Biochemist: This site on ImmR, a helix-turn-helix transcriptional regulator, mixes greasy side chains with charges and exposed backbone. How does a minibinder cover the grease without leaving polar groups stranded?

The target is: MNLSNFLKEARKKEHLTQEEFAKKINITRGTLSHLERGRPPSLETSKKLEEYFKSPISSIIGDDKIKHLSSLETTNMLIDLLINNGEIAEDYISDYAKKSIWDNIQIEIALKLKQKKR

The starting binder is: SKERNKEIEKIVKELLKYVEKNLKVVGKEVKEKLEKILETAKKGEKVALEAVVDVAQKLQKTVVEKDEFLSKEDKTKIGELAKELMKAMFQ

Modelled complex:
């Protein structure tokens, strides 16, 4: 779950307006509105979110992992490249595109298997 | 484009530094594929998407599967540069 959807669901569960919820977190309503639309928080805002939710921001949005693309992000990028190159269209996926996407997914599977063994 | 090829050259030159440092782990085949991409980009010729995807996937696979044979710095740089090489193909 990303931070935007997490905040929306938390606010709606308490039946609060953005203004009321922002006051509870100790941020402006405008800041909360931007966060709910997907804008990443500043360092100061991140600290306030952690204080309110009593949870590290990394457990909500992924901390330094944003700097290191996961194999899933690489797969998304590959799909865009394959569409741009004509290997994928609405009713067509070339054999090359199918293999390339699967190969990227296998790398992610290998990573997850290594993580489970530890 | 000329901008894309310049970006590719920059990324591949940096990648080759880490690949040569870790040649036994990464393998001669990957080094040769990177050298071919670099030569193509230097000549101003079109670098094929397939060539970039192939080498990027091999590098990412190495970082995941052989991480115990790579320093933290080297595996991070190899992984980041492989992704940046794919990003350059959007230009």
């Amino acid at each position: 779950m990303n931070l935007s959807n997490f905040l929306k669901e938390a606010r709606k569960k308490e039946h609060l307006t953005q203004e009321e919820f922002a006051k509870k977190i100790n941020i402006t309503r405008g800041t909360l509105s931007h966060l709910e639309r997907g804008r990443p928080p500043s360092l100061e805002t991140s600290k306030k979110l952690e204080e309110y939710f009593k949870s590290p921001i990394s457990s909500i949005i992924g901390d330094d992992k944003i700097k290191h693309l996961s194999s899933l992000e690489t797969t998304n990028m590959l799909i865009d490249l394959l569409i741009n190159n004509g290997e994928i269209a609405e009713d067509y996926i070339s054999d090359y595109a199918k293999k390339s996407i699967w190969d990227n997914i296998q790398i992610e599977i290998a990573l997850k298997l290594k993580q489970k063994k530890r | 484009s000329k901008e894309r090829n310049k970006e590719i050259e920059k990324i591949v030159k940096e990648l080759l530094k880490y690949v040569e440092k870790n040649l036994k782990v990464v393998g001669k085949e990957v080094k040769e594929k990177l050298e071919k991409i670099l030569e193509t980009a230097k000549k101003g010729e079109k670098v094929a998407l397939e060539a970039v995807v192939d080498v990027a996937q091999k590098l990412q696979k190495t970082v995941v599967e052989k991480d115990e044979f790579l320093s933290k710095e080297d595996k991070t740089k190899i992984g980041e540069l492989a992704k940046e090489l794919m990003k350059a193909m959007f230009q």

Structural biologist: It begins by laying helices 3 and 4 against the target's Met77, Leu78, Leu81 and Ile107, while the acidic loop between them meets target Lys114 and Arg118. All structures and binding changes here are computed predictions, not observations.

Biochemist: Each step builds on the best design so far. Are the binder changes Val64→Ser and Lys83→Ser harmful or helpful?

Structural biologist: Very harmful, by prediction. Val64, in helix 3, touches target Ile107, Ala110 and Leu111; Lys83, in helix 4, hydrogen-bonds to the backbone of target Leu69. Short, polar serines probably replace neither, though the variant cannot be placed reliably.

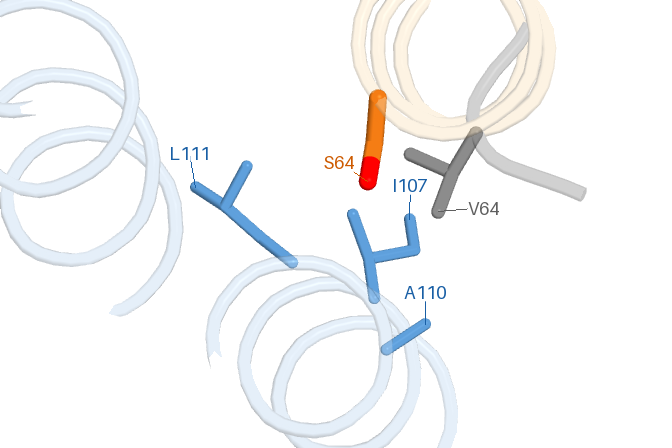
Val64→Ser, old side chain gray and new orange, with target Ile107, Ala110 and Leu111 in blue. These views use one predicted model apiece and draw its polar contacts as dashes; the text follows the consensus of the predictions, so the two can differ.

Biochemist: Rank Val64→Leu with Lys66→Trp against the start.

Structural biologist: The start is predicted to bind far more strongly. Lys66, in helix 3, only grazes target Lys114. Added bulk may spoil the fit around Val64, but no trustworthy pose shows this.

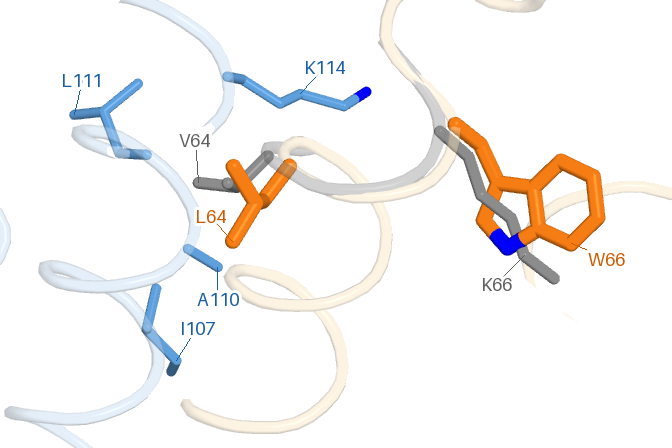
Val64→Leu and Lys66→Trp, overlaid on the earlier pose, with target Ile107, Leu111 and Lys114.

Biochemist: Does Ala56→Lys favour binding?

Structural biologist: The model disfavours it. This helix 3 alanine has no steady target partner, and the variant's placement is uncertain, so contacts give no explanation.

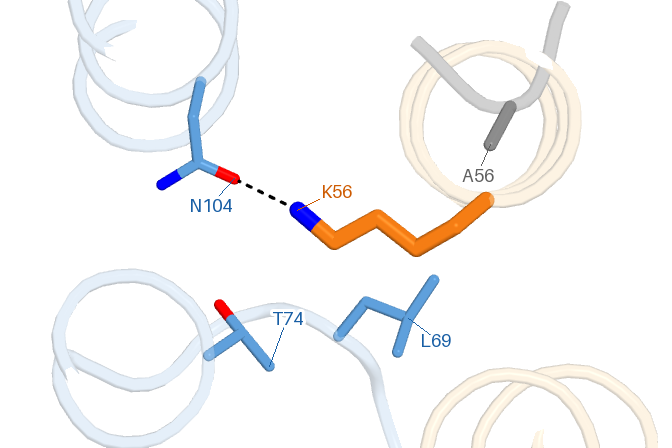
Ala56→Lys with target Leu69, Thr74 and Asn104.

Biochemist: Which way would Lys83→Ile with Glu84→Lys move binding?

Structural biologist: Downward, as computed, with no dependable pose. Isoleucine cannot make Lys83's side-chain hydrogen bond, though reversing the charge next door could also matter, despite Glu84 lacking steady contacts.

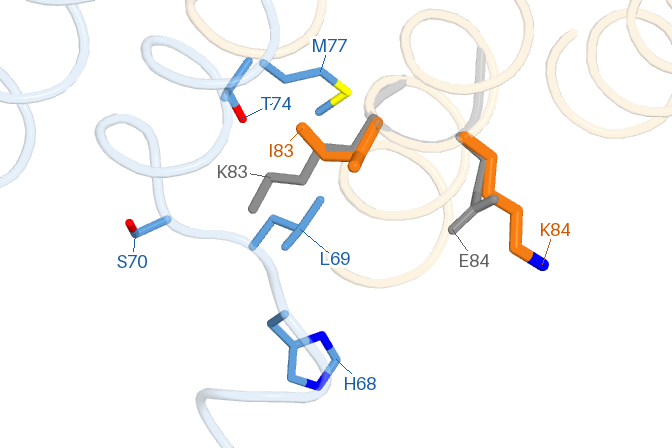
Lys83→Ile and Glu84→Lys, overlaid on the earlier pose, with target His68, Leu69 and Met77.

Biochemist: Do Lys24→Glu and Lys75→Val help or harm?

Structural biologist: They help predicted binding greatly, and both are kept. Neither lysine engages the target steadily. Now the pose shifts: Glu24, in a loop, meets target Leu43, and Val75, in helix 4, rests on target Lys65 and Leu69. Binder Val63 and Val64 also reach Leu69, suggesting a shared hydrophobic cluster, though neither change can claim sole credit.

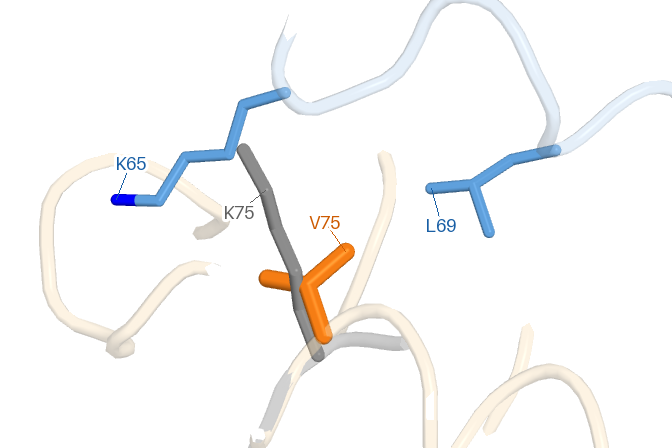
Lys75→Val with target Lys65 and Leu69, the old binder overlaid on the new pose.

Biochemist: How does Glu68→Asn with Phe90→Met rank against that design?

Structural biologist: Lower in predicted affinity. Neutral asparagine gives up the loop glutamate's salt bridges to target Lys114 and Arg118. In helix 4, methionine keeps phenylalanine's contacts with target Met77 and Leu81 but loses Asp80.

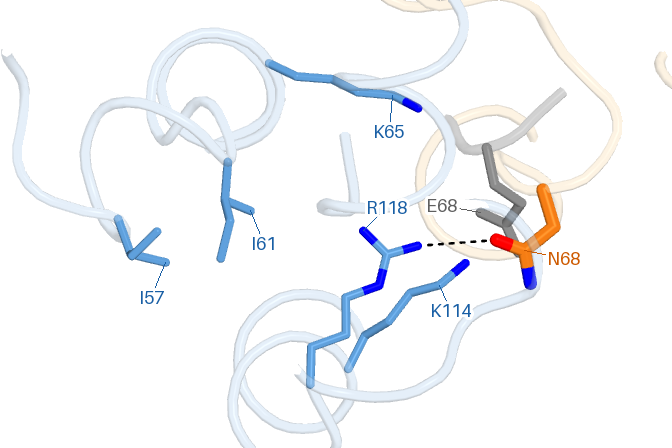
Glu68→Asn with target Ile57, Lys114 and Arg118.

Biochemist: Does Phe90→Val alone favour binding or disfavour it?

Structural biologist: Neither, the model suggests, so Phe90 stays. Valine also keeps target Met77 and Leu81 while losing Asp80. The ring seems dispensable, which casts suspicion on Glu68→Asn in the previous step.

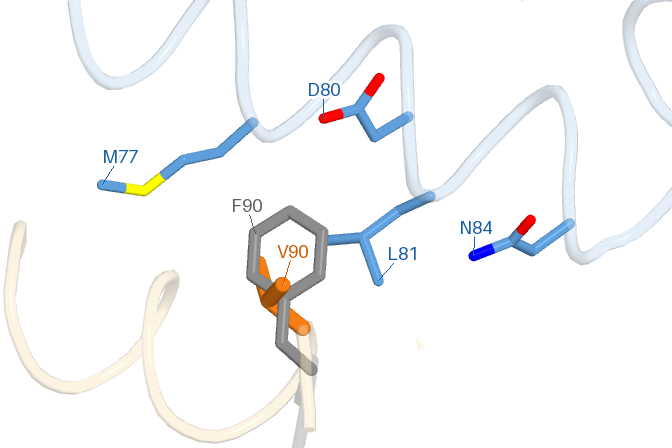
Phe90→Val with target Met77, Asp80 and Leu81.

Biochemist: Where would Lys83→Tyr with Met89→Leu take binding?

Structural biologist: Downward, by prediction. In the shifted pose, Lys83 forms a salt bridge with target Glu73, which tyrosine merely touches. Position 89, further along helix 4, contacts target Leu81 either way. The missing charge may matter, but other contacts rearrange too.

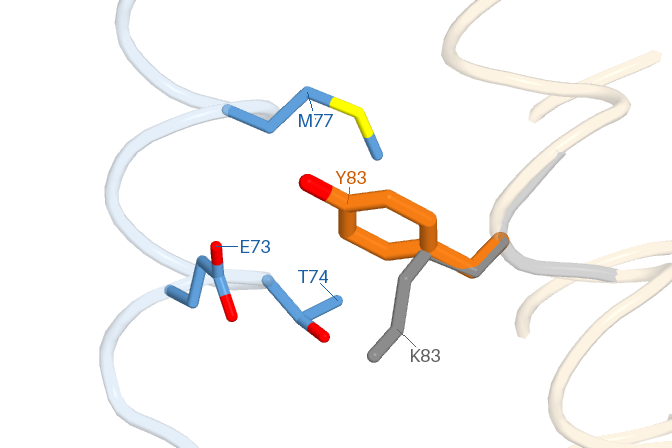
Lys83→Tyr with target Glu73, Thr74 and Met77, the old binder overlaid on the new pose.

Biochemist: Is Glu68→Met harmful or helpful?

Structural biologist: Harmful in the model. Methionine still touches target Ile57 but cannot pair with Lys114 or Arg118, and binder Val64 loses target Leu69. Together with the asparagine result, this suggests that negative charge is what counts here.

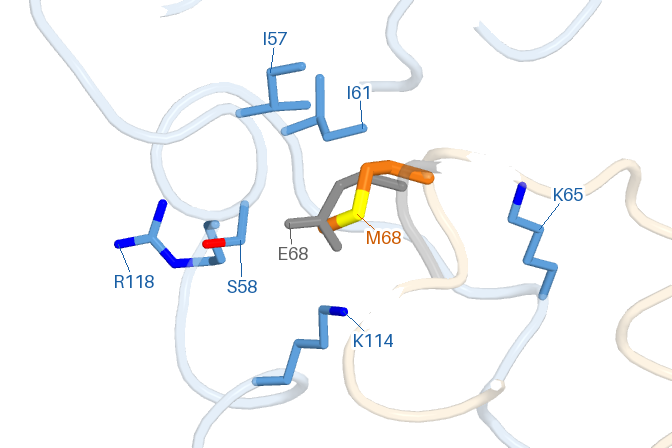
Glu68→Met with target Ile57, Lys114 and Arg118.

Biochemist: Rank Gln60→His against the best design so far.

Structural biologist: The variant is predicted to bind more strongly and is carried forward. Glutamine, in helix 3, leans on target Ile107. Histidine retains that, adds target Ser71 and hydrogen-bonds to Leu69's backbone. Its compact polar ring plausibly suits a spot where grease meets exposed backbone.

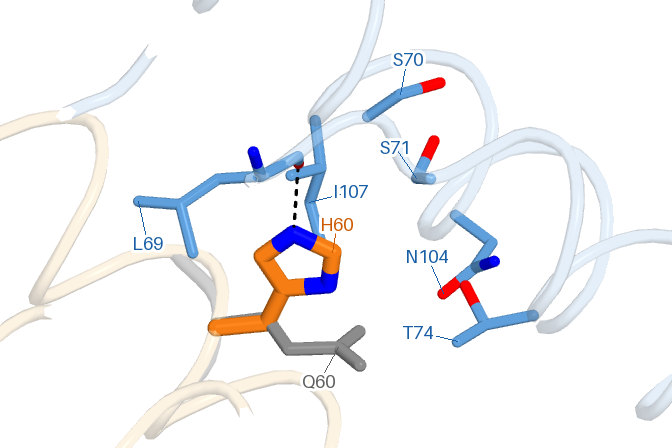
Gln60→His with target Leu69, Ser71 and Ile107.

Biochemist: Does Lys66→Arg favour binding?

Structural biologist: The prediction strongly disfavours it. Where lysine only brushes target Lys114, arginine hydrogen-bonds to target Ser46 and the backbone of Pro41 and Ser42. Meanwhile binder Gln57 and His60 lose their hydrogen bonds to target Asn104 and Leu69. The new peripheral contacts apparently come at the expense of more valuable central ones.

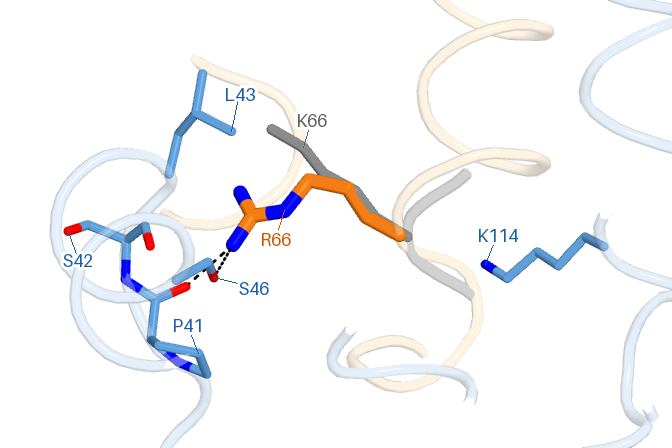
Lys66→Arg with target Pro41, Ser42 and Ser46, the old binder overlaid on the new pose.

Biochemist: In what direction would Val64→Trp with Met89→Ser move binding?

Structural biologist: Sharply downward, as modelled, leaving no credible pose. Val64 nestles against target Leu69, Ala110 and Leu111, where tryptophan is probably too large. Met89 hardly reaches target Leu81, but its loss could contribute.

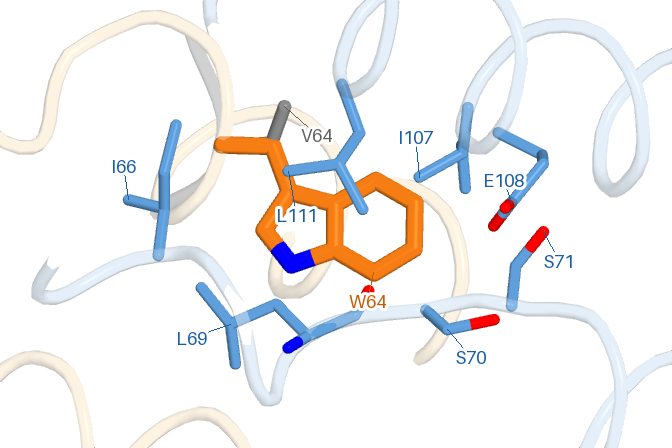
Val64→Trp, overlaid on the earlier pose, with target Leu69, Ile107 and Leu111.

Biochemist: Are Glu50→Lys and Ala56→Lys together harmful or helpful?

Structural biologist: Helpful, the model says, and both are kept. Position 50, in helix 3, still touches target Tyr96 but no longer sets a negative charge beside target Glu87. Unlike alanine, Lys56 hydrogen-bonds to target Thr74 and Asn104. Since Ala56→Lys alone hurts the starting design, its value may depend on the shifted pose or the other changes.

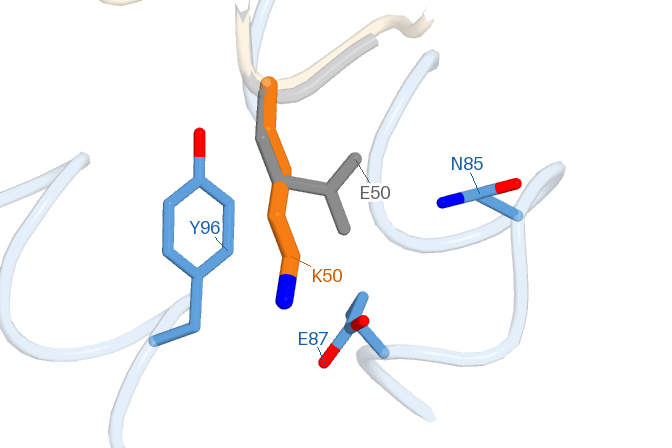
Glu50→Lys with target Asn85, Glu87 and Tyr96.

Biochemist: How does Lys50→Met with His60→Ser compare?

Structural biologist: The best design so far has much stronger predicted binding. Lys50 touches target Tyr96, and His60 spans target Leu69, Ser71 and Ile107. Serine is probably too short for that, but the variant's pose is unresolved and either change could be responsible.

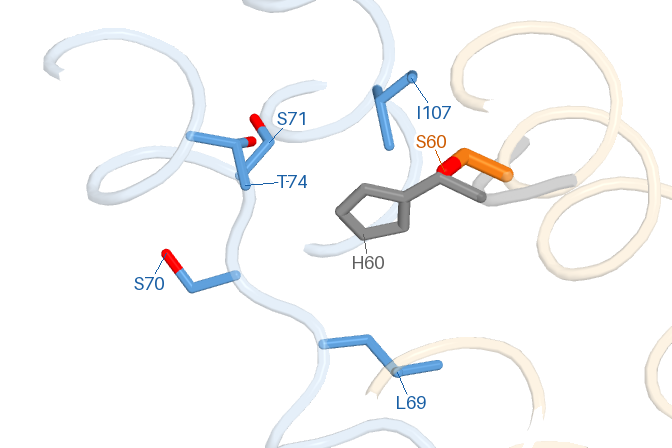
His60→Ser, overlaid on the earlier pose, with target Leu69, Ser71 and Ile107.

Biochemist: Does Lys50→Glu with His60→Met favour binding or disfavour it?

Structural biologist: Disfavours it, by prediction. Glutamate restores the like charge near target Glu87, while methionine keeps only target Ile107 and forfeits the backbone hydrogen bond. Both plausibly cost something.

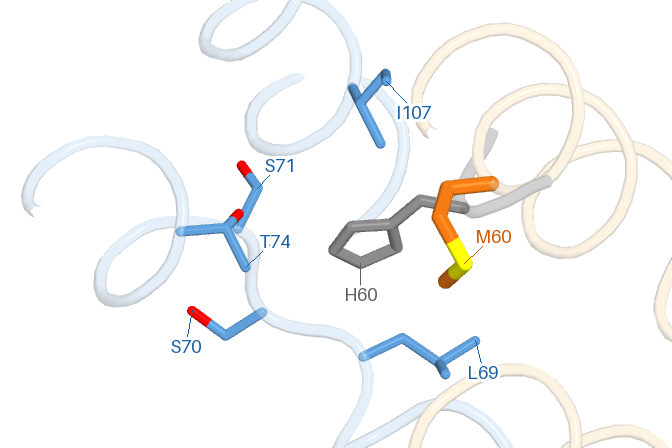
His60→Met with target Leu69, Ser71 and Ile107.

Biochemist: Which way would His60→Tyr with Val75→Lys move binding?

Structural biologist: Steeply downward in the model. Both His60 and Val75 engage target Leu69. A larger ring and a restored charge might disrupt that patch, although there is no reliable pose to confirm it.

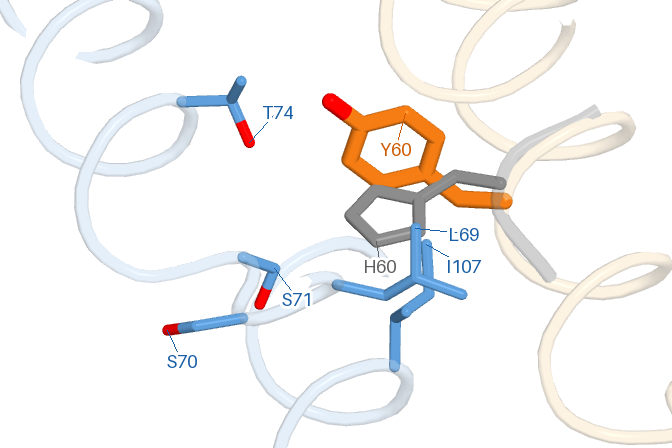
His60→Tyr, overlaid on the earlier pose, with target Leu69, Ser71 and Ile107.

Biochemist: Which design comes out best overall?

Structural biologist: The one carrying Lys24→Glu, Glu50→Lys, Ala56→Lys, Gln60→His and Lys75→Val. It is predicted to bind far better than the start, with a confidently modelled interface.

Its sequence is: SKERNKEIEKIVKELLKYVEKNLEVVGKEVKEKLEKILETAKKGEKVALKAVVDVKQKLHKTVVEKDEFLSKEDVTKIGELAKELMKAMFQ

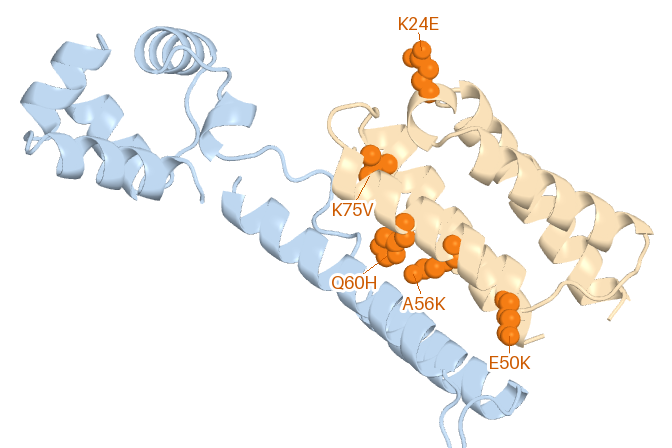
The whole final complex, target pale blue and binder pale orange, with side chains that differ from the start as orange spheres.

Biochemist: So what does this target want from a binder?

Structural biologist: The predictions favour two hydrophobic patches. Compact valines at binder positions 63, 64 and 75 gather around target Leu69. Binder Leu49, Val53, Met86 and Phe90 cover target Met77, Leu78 and Leu81, with valine serving about equally well at 90.

Between the patches, they favour hydrogen bonding: binder His60 to the target's Leu69 backbone, Gln57 to target Ser100 and Asn104, and, in this setting, Lys56 to target Thr74 and Asn104. Around the edge, charges should be complementary, with binder Asp67 and Glu68 facing the target's Lys114 and Arg118, and binder Lys83 facing target Glu73.

They argue against a neutral residue at 68, and against arginine at 66, despite its extra contacts. With less certainty, because those changes come in pairs, they also discourage an acid at 50, replacing His60 or Lys83, and anything bulkier or more polar than valine at 64.